Designing a Helical Minibinder for Dihydroneopterin Aldolase

A protein surface that mixes exposed leucines, acidic side chains and open loop backbone poses a problem of chemical matching. A binder must cover the nonpolar patches without stripping water from polar groups that it cannot pair with. The site considered here, on the folate biosynthesis enzyme dihydroneopterin aldolase from Chlamydiia, was such a surface.

The target sequence was: MLGIVGFKNYRLSCIIGVYPYERKHPQELSIDVCYEIDFALITLSDDLSKAVCYASLAEFCSQVAQEGAYQMLETLAHELVLKLADKFSLHWVKVMIRKEKAISLASCTFVELEYGNRLST

The starting design, a minibinder of 76 residues, was: HHHHHLSKAERIARLQRQYERVLRQVVRAQRRINRQRRRGGGRSSSRRRRRQKQRLQRLIAYYRQLRRQLEELLAQ

Structure prediction before any mutation:
Amino acid sequence: MLGIVGFKNYRLSCIIGVYPYERKHPQELSIDVCYEIDFALITLSDDLSKAVCYASLAEFCSQVAQEGAYQMLETLAHELVLKLADKFSLHWVKVMIRKEKAISLASCTFVELEYGNRLST
Amino acid sequence: HHHHHLSKAERIARLQRQYERVLRQVVRAQRRINRQRRRGGGRSSSRRRRRQKQRLQRLIAYYRQLRRQLEELLAQ
Repeated sequence: MLGIVGFKNYRLSCIIGVYPYERKHPQELSIDVCYEIDFALITLSDDLSKAVCYASLAEFCSQVAQEGAYQMLETLAHELVLKLADKFSLHWVKVMIRKEKAISLASCTFVELEYGNRLST
Repeated sequence: HHHHHLSKAERIARLQRQYERVLRQVVRAQRRINRQRRRGGGRSSSRRRRRQKQRLQRLIAYYRQLRRQLEELLAQ
């Protein structure tokens, strides 16, 4: 039995954007991460060492964003899905990144990107 | 009276280990395809990428076969 797990609205602070003030002043991003796991591998053993820790995933997202200091959200999203899949051995992962106050008439701008192969289909 | 039989639990554990190995192979195959695409192309690169994609599809098919076997075993 395959399922999707993850977290929503993880807030982090990083350098993101192209304008001079953006290069100097960290901005808050909100990140959702979800990935596919096989519950048969986890529930049969109930072995924590075989499960991916949500806190470790979230902390790694902060590290990638902060070390990268990217200009575009698209670049951050692209690097994030590849590095998450590699670090945590994920066969499928999706991220959504939201940047608030980028457009006065919108609550946020966002990018959503997935990587890998869903095995449930 | 010393017959060696695999219990249901032992059969499940062996199939789980196969599952784990195949999932790791899927992840590795995906990494290889992604790294080759970044290095650029030529005719030999295109053939290698095609073979790696075919291997990835065979791994996914094998994973799905193993999943069916595990589901059948758990339903017993």

All structures and effects on binding came from computer modelling, and none was measured. In the starting model, the binder's first helix ran from the target's L41 and L44, past H91, to D86 and L82. Its second helix lay against the target's L2, D38, N117 and L119. Each candidate was built on the best design so far and compared with it.

The first candidate, Q16M, looked in the model like neither a gain nor a loss. Q16, on the binder's first helix, rested against the target's L41 and L44, and methionine did the same. A less polar side chain might seem better suited to leucines, but it reached no new partner, and glutamine was retained.

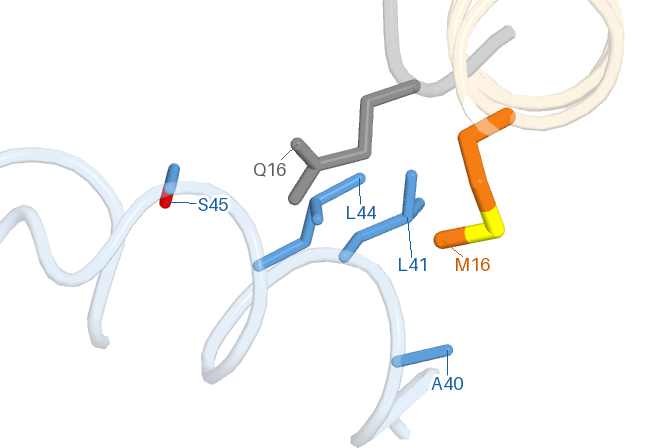
Q16M is shown with the old side chain in gray, the new one in orange, and target residues A40, L41, L44 and S45 in blue. Dashes in these pictures mark polar contacts in a single prediction; a bond that most other predictions lack is treated as absent in the text.

The predicted effect of E71F on binding was unfavorable. E71, on the second helix, only grazed the target's M1, and with phenylalanine there the binder could not be placed reliably. The replacement exchanged a charge for a bulky ring, but so faint an original contact did not explain the loss.

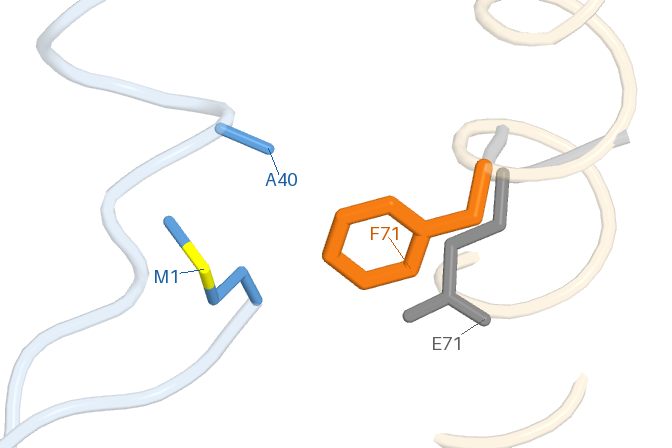
E71F is laid onto the earlier design's pose, beside target residues M1 and A40.

Computed affinity for the target improved after V27I. Both side chains sat on the first helix against S89 and H91, in a target loop. Isoleucine keeps valine's branched shape and adds a carbon, so it may have filled this space more snugly. The gain came although the binder's E20 lost its salt bridge to target K50 and the binder's L74 left target L44. V27I was carried forward.

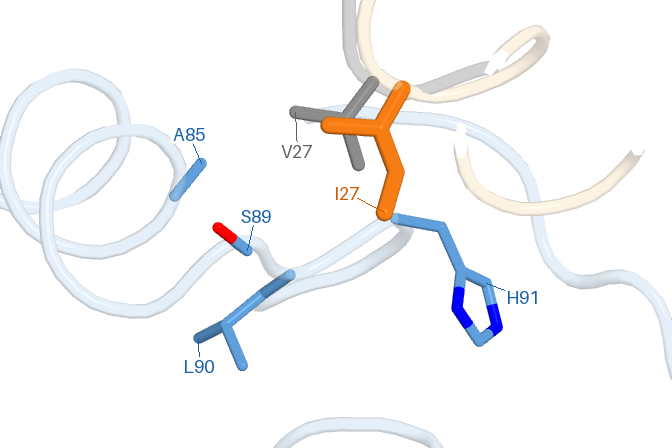
V27I is shown with target residues A85, S89, L90 and H91.

Adding Y19F to the binder was expected to weaken binding. Y19, on the first helix, lay against the target's D38 and L41, whereas phenylalanine touched only L41. One reading is that the replacement kept the bulk of a ring near an acidic group while removing the hydroxyl that made the ring tolerable there. The change was not kept.

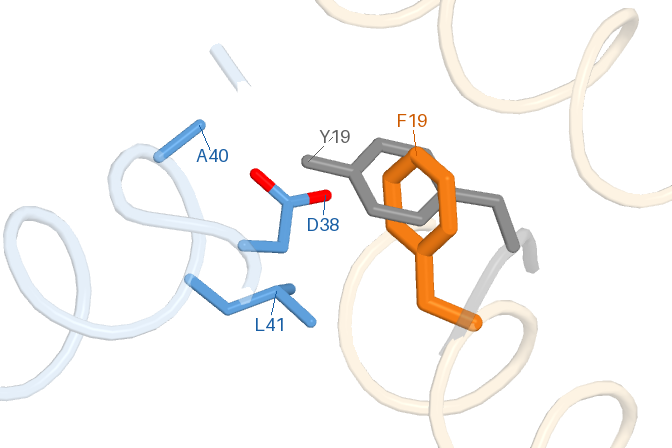
Y19F is shown with target residues D38, A40 and L41.

The R64N candidate had lower predicted affinity than the best design so far. From the second helix, R64 formed hydrogen bonds to the backbone of the target's R118 and T121. The asparagine variant gave no dependable model of the complex. Asparagine can also donate hydrogen bonds, but it was probably too short to reach that loop.

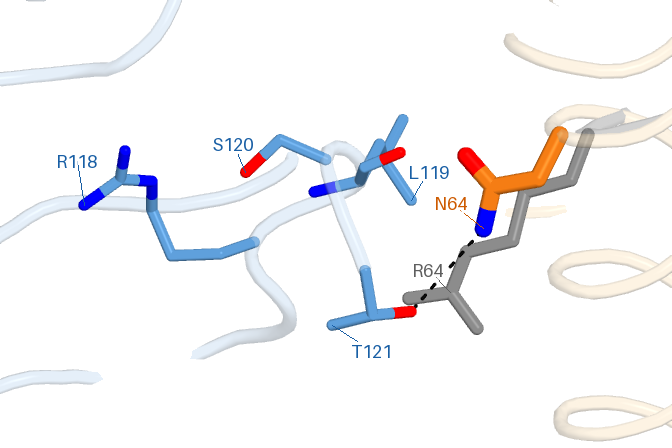
R64N is shown with target residues R118, L119, S120 and T121.

The I60L candidate looked like a step backward in the calculations. I60, on the second helix, nestled against the target's N117 and L119, while leucine kept only the contact with N117. The two side chains have the same atoms but branch at different carbons, which suggests that shape mattered here as well as nonpolar character.

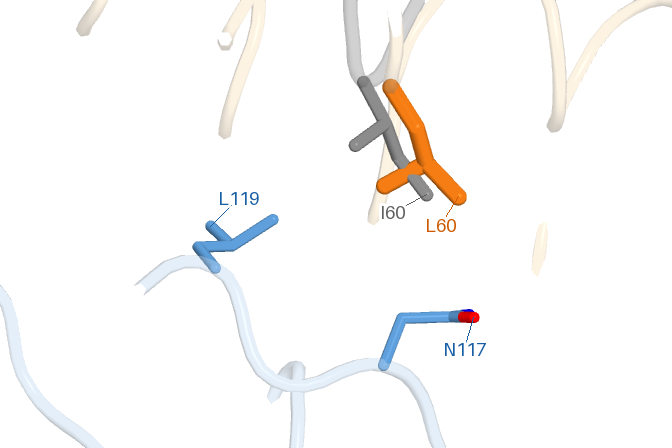
I60L is shown with target residues N117 and L119.

For Q30N, the computed effect on binding was strongly unfavorable. Q30, on the first helix, hydrogen-bonded to the backbone of the target's H91 and N117 and to the N117 side chain. It also lay against target G116 and made a backbone hydrogen bond with target Y115. With asparagine, the binder's position became uncertain. Shortening the side chain by one methylene group probably withdrew the amide from this network, since hydrogen bonds tolerate little error in distance or angle.

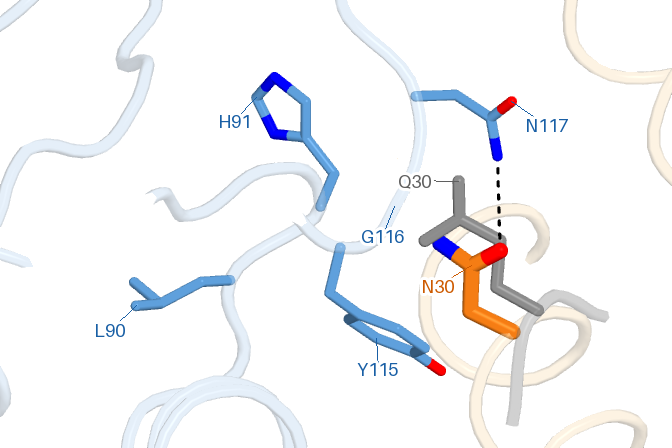
Q30N is shown with target residues L90, H91, Y115, G116 and N117.

Predicted affinity fell after the double replacement L23N/R31E on the first helix. L23 had leaned on the target's H91, and asparagine hydrogen-bonded to it instead. R31 had engaged target D86 through packing, a salt bridge and a hydrogen bond to its backbone, and had also bonded to target S89. Glutamate gave up these interactions and put a negative charge near D86. Repulsion was a plausible cause, but neither replacement was tested alone. The binder's I27 gained contact with target L90, yet the pair was discarded.

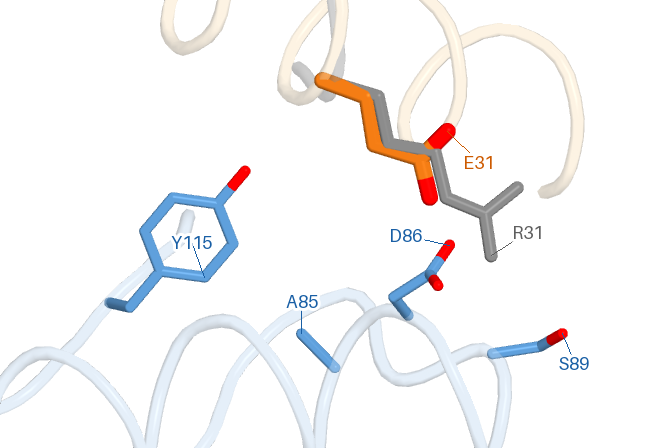
R31E is shown with target residues A85, D86, S89 and Y115.

Introducing R67H was predicted to make binding much weaker. R67, on the second helix, lay against the target's L2, and the histidine variant yielded no trustworthy arrangement of the two proteins. A rigid ring may have fitted poorly where a flexible chain had passed, although the contacts alone did not account for so large a loss.

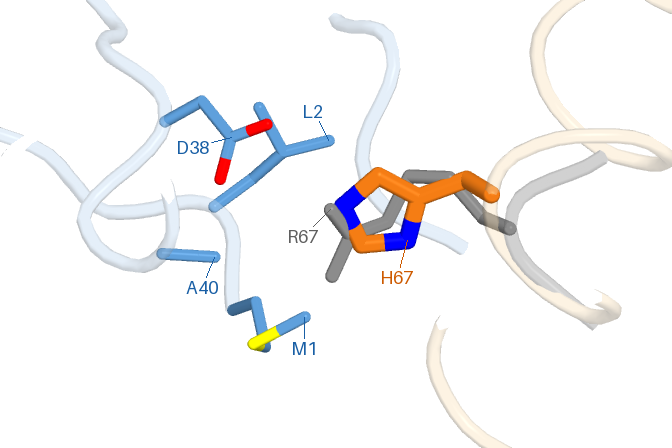
R67H is shown with target residues M1, L2, D38 and A40.

The Q16L/N34Q candidate exceeded the best design so far in modelled affinity. Q16 by then only brushed the target's A40 and L41, whereas leucine settled against L41 and L44, a natural nonpolar match. Farther along the first helix, glutamine kept N34's contact with target L82 and also reached target Y115. The binder's E20 regained its salt bridge to target K50, I27 met target L90, and R64 bonded to the backbone of target L119, while R31 lost its bond to the backbone of target D86. Neither replacement could be credited separately, and both were carried forward.

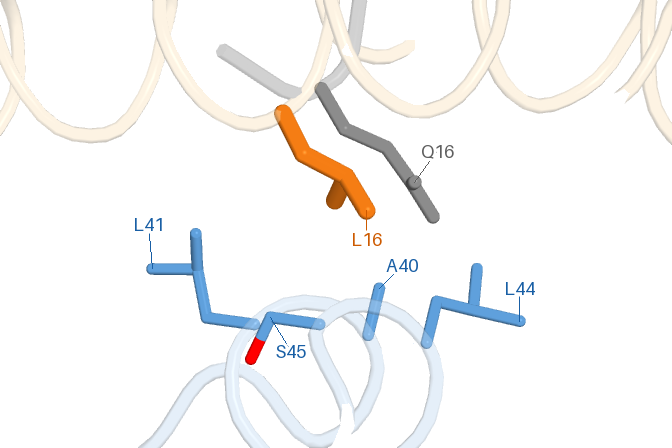
Q16L is shown with target residues A40, L41, L44 and S45.

Y19L looked like a large improvement in predicted binding. Tyrosine had pressed against the target's D38 and L41, while leucine scarcely reached L41. The new contacts appeared on the binder's second helix, where R67 formed a salt bridge with target D38 and R64 settled against target T121. Removing the ring may have given R67 access to the aspartate. This would also fit Y19F, which lost the D38 contact but left the ring in place. Y19L was carried forward.

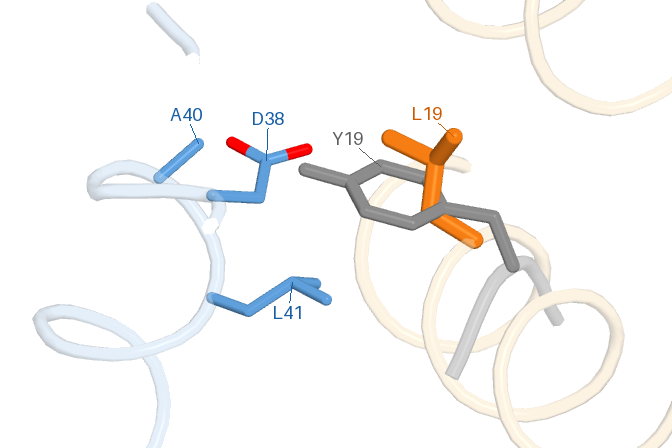
Y19L is shown with target residues D38, A40 and L41.

The computed effect of Q54R was negligible. Neither glutamine nor arginine at this second-helix position made lasting contact with the target. The added positive charge apparently had no partner, and it was not adopted.

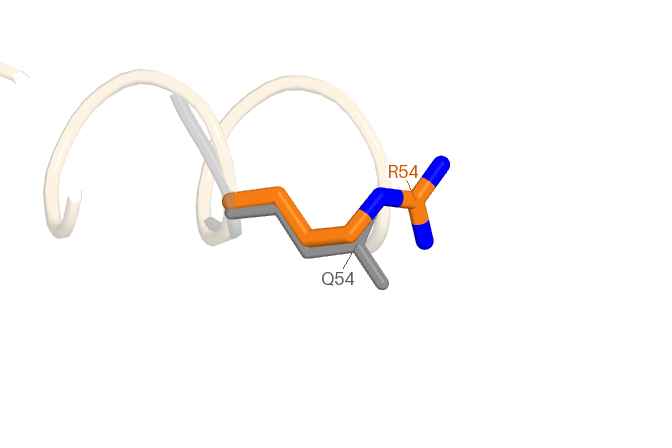
Q54R is shown, with no target residue close enough to be drawn.

Modelled affinity was essentially unchanged after V26I. V26, on the first helix, had no consistent partner, while isoleucine reached the target's L119. The binder's I60 already covered that leucine, so further contact may have added little. Valine stayed.

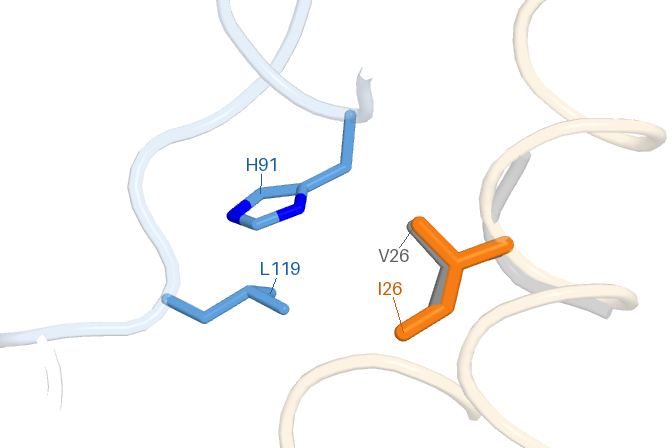
V26I is shown with target residues H91 and L119.

Adding L56V was expected to leave binding about the same. Both leucine and valine at this second-helix position only skimmed the target's N117, consistent with a peripheral role. The binder's R64 gained a hydrogen bond to the backbone of target S120 without evident benefit, and leucine was retained.

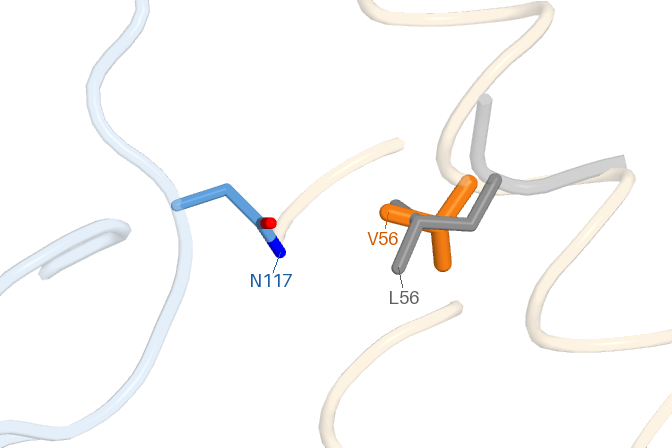
L56V is shown with target residue N117.

The R67S candidate roughly matched the best design so far in predicted affinity. Arginine had lain against the target's L2 and D38 and formed a salt bridge with the latter. Serine hardly reached either, but the binder's Y63 gained contact with L2, perhaps compensating. The salt bridge thus seemed dispensable, which cast doubt on it as the main explanation for Y19L. The result also suggested that R67H had suffered more from introducing histidine than from losing arginine, although the two were tested in different backgrounds. Arginine was kept.

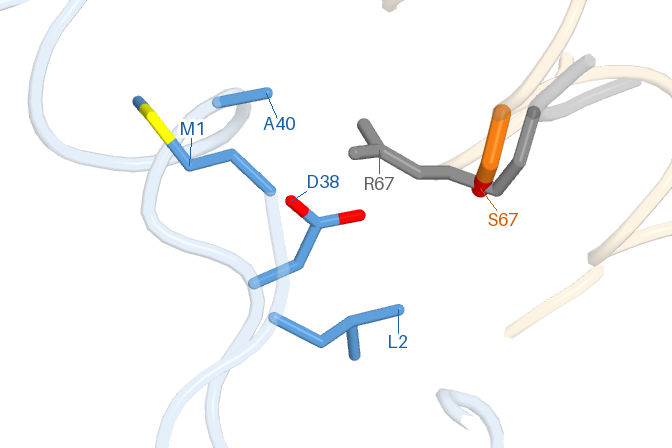
R67S is shown with target residues M1, L2, D38 and A40.

G42S looked neutral in the model. This position lay in the loop between the binder's helices, where neither residue held a contact with the target. Serine restricts the backbone more than glycine does, but no advantage emerged, and glycine remained.

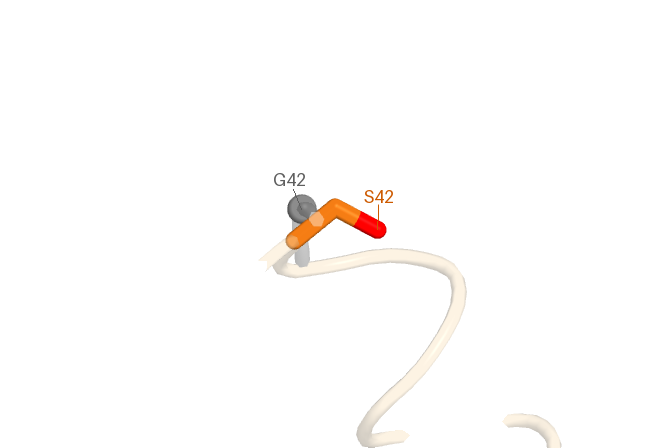
G42S is shown, with no target residue near enough to appear.

Q52L had no appreciable predicted effect on binding. Neither side chain at this second-helix position engaged the target persistently, so the added nonpolar surface presumably had nothing there to cover. The replacement was not kept.

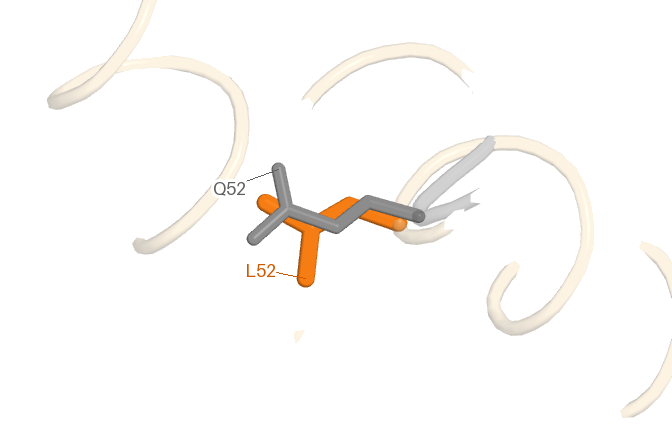
Q52L is shown without target residues, as none lies close enough.

The best design overall was Q16L/Y19L/V27I/N34Q, which had a confidently modelled interface and was predicted to bind far better than the starting design. Its sequence was: HHHHHLSKAERIARLLRQLERVLRQVIRAQRRIQRQRRRGGGRSSSRRRRRQKQRLQRLIAYYRQLRRQLEELLAQ

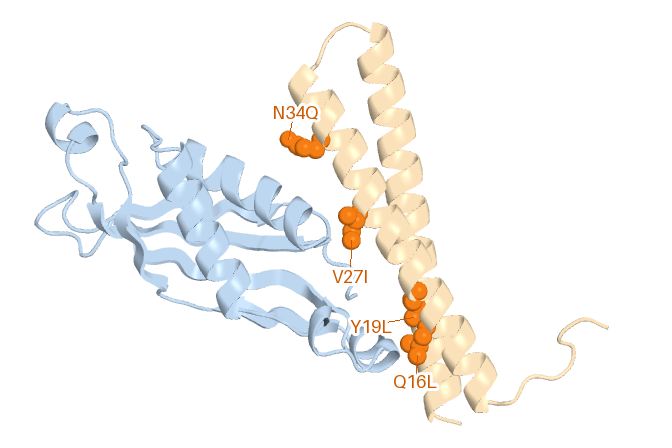
The whole final complex is shown with the target in pale blue, the binder in pale orange, and the side chains that differ from the start as orange spheres.

Taken together, the predictions favored a binder with well-fitted aliphatic side chains around long polar ones. On the nonpolar side, they favored isoleucine at binder position 27 against the target's S89 to H91 loop, isoleucine at 60 against target N117 and L119, and leucine in place of an aromatic ring at 19. Leucine at 16, facing target L41 and L44, was favored jointly with glutamine at 34, facing target L82 and Y115. On the polar side, they favored glutamine at 30 and arginine at 64, both long enough to hydrogen-bond to the target's loop backbone. The binder's L23 and R31, facing target H91 and D86, were best left as they were in their only joint test. The final model also paired binder Y63 with target D38 and binder R38 with target E79, though neither position was varied.

The predictions disfavored shortening the side chain to asparagine at 30 or 64, shifting the branch at 60, and placing phenylalanine at 19 or 71 or histidine at 67. They probably also disfavored a negative charge beside the target's D86. Replacements at the margin of the interface or beyond it, at binder positions 26, 42, 52, 54 and 56, offered no predicted gain.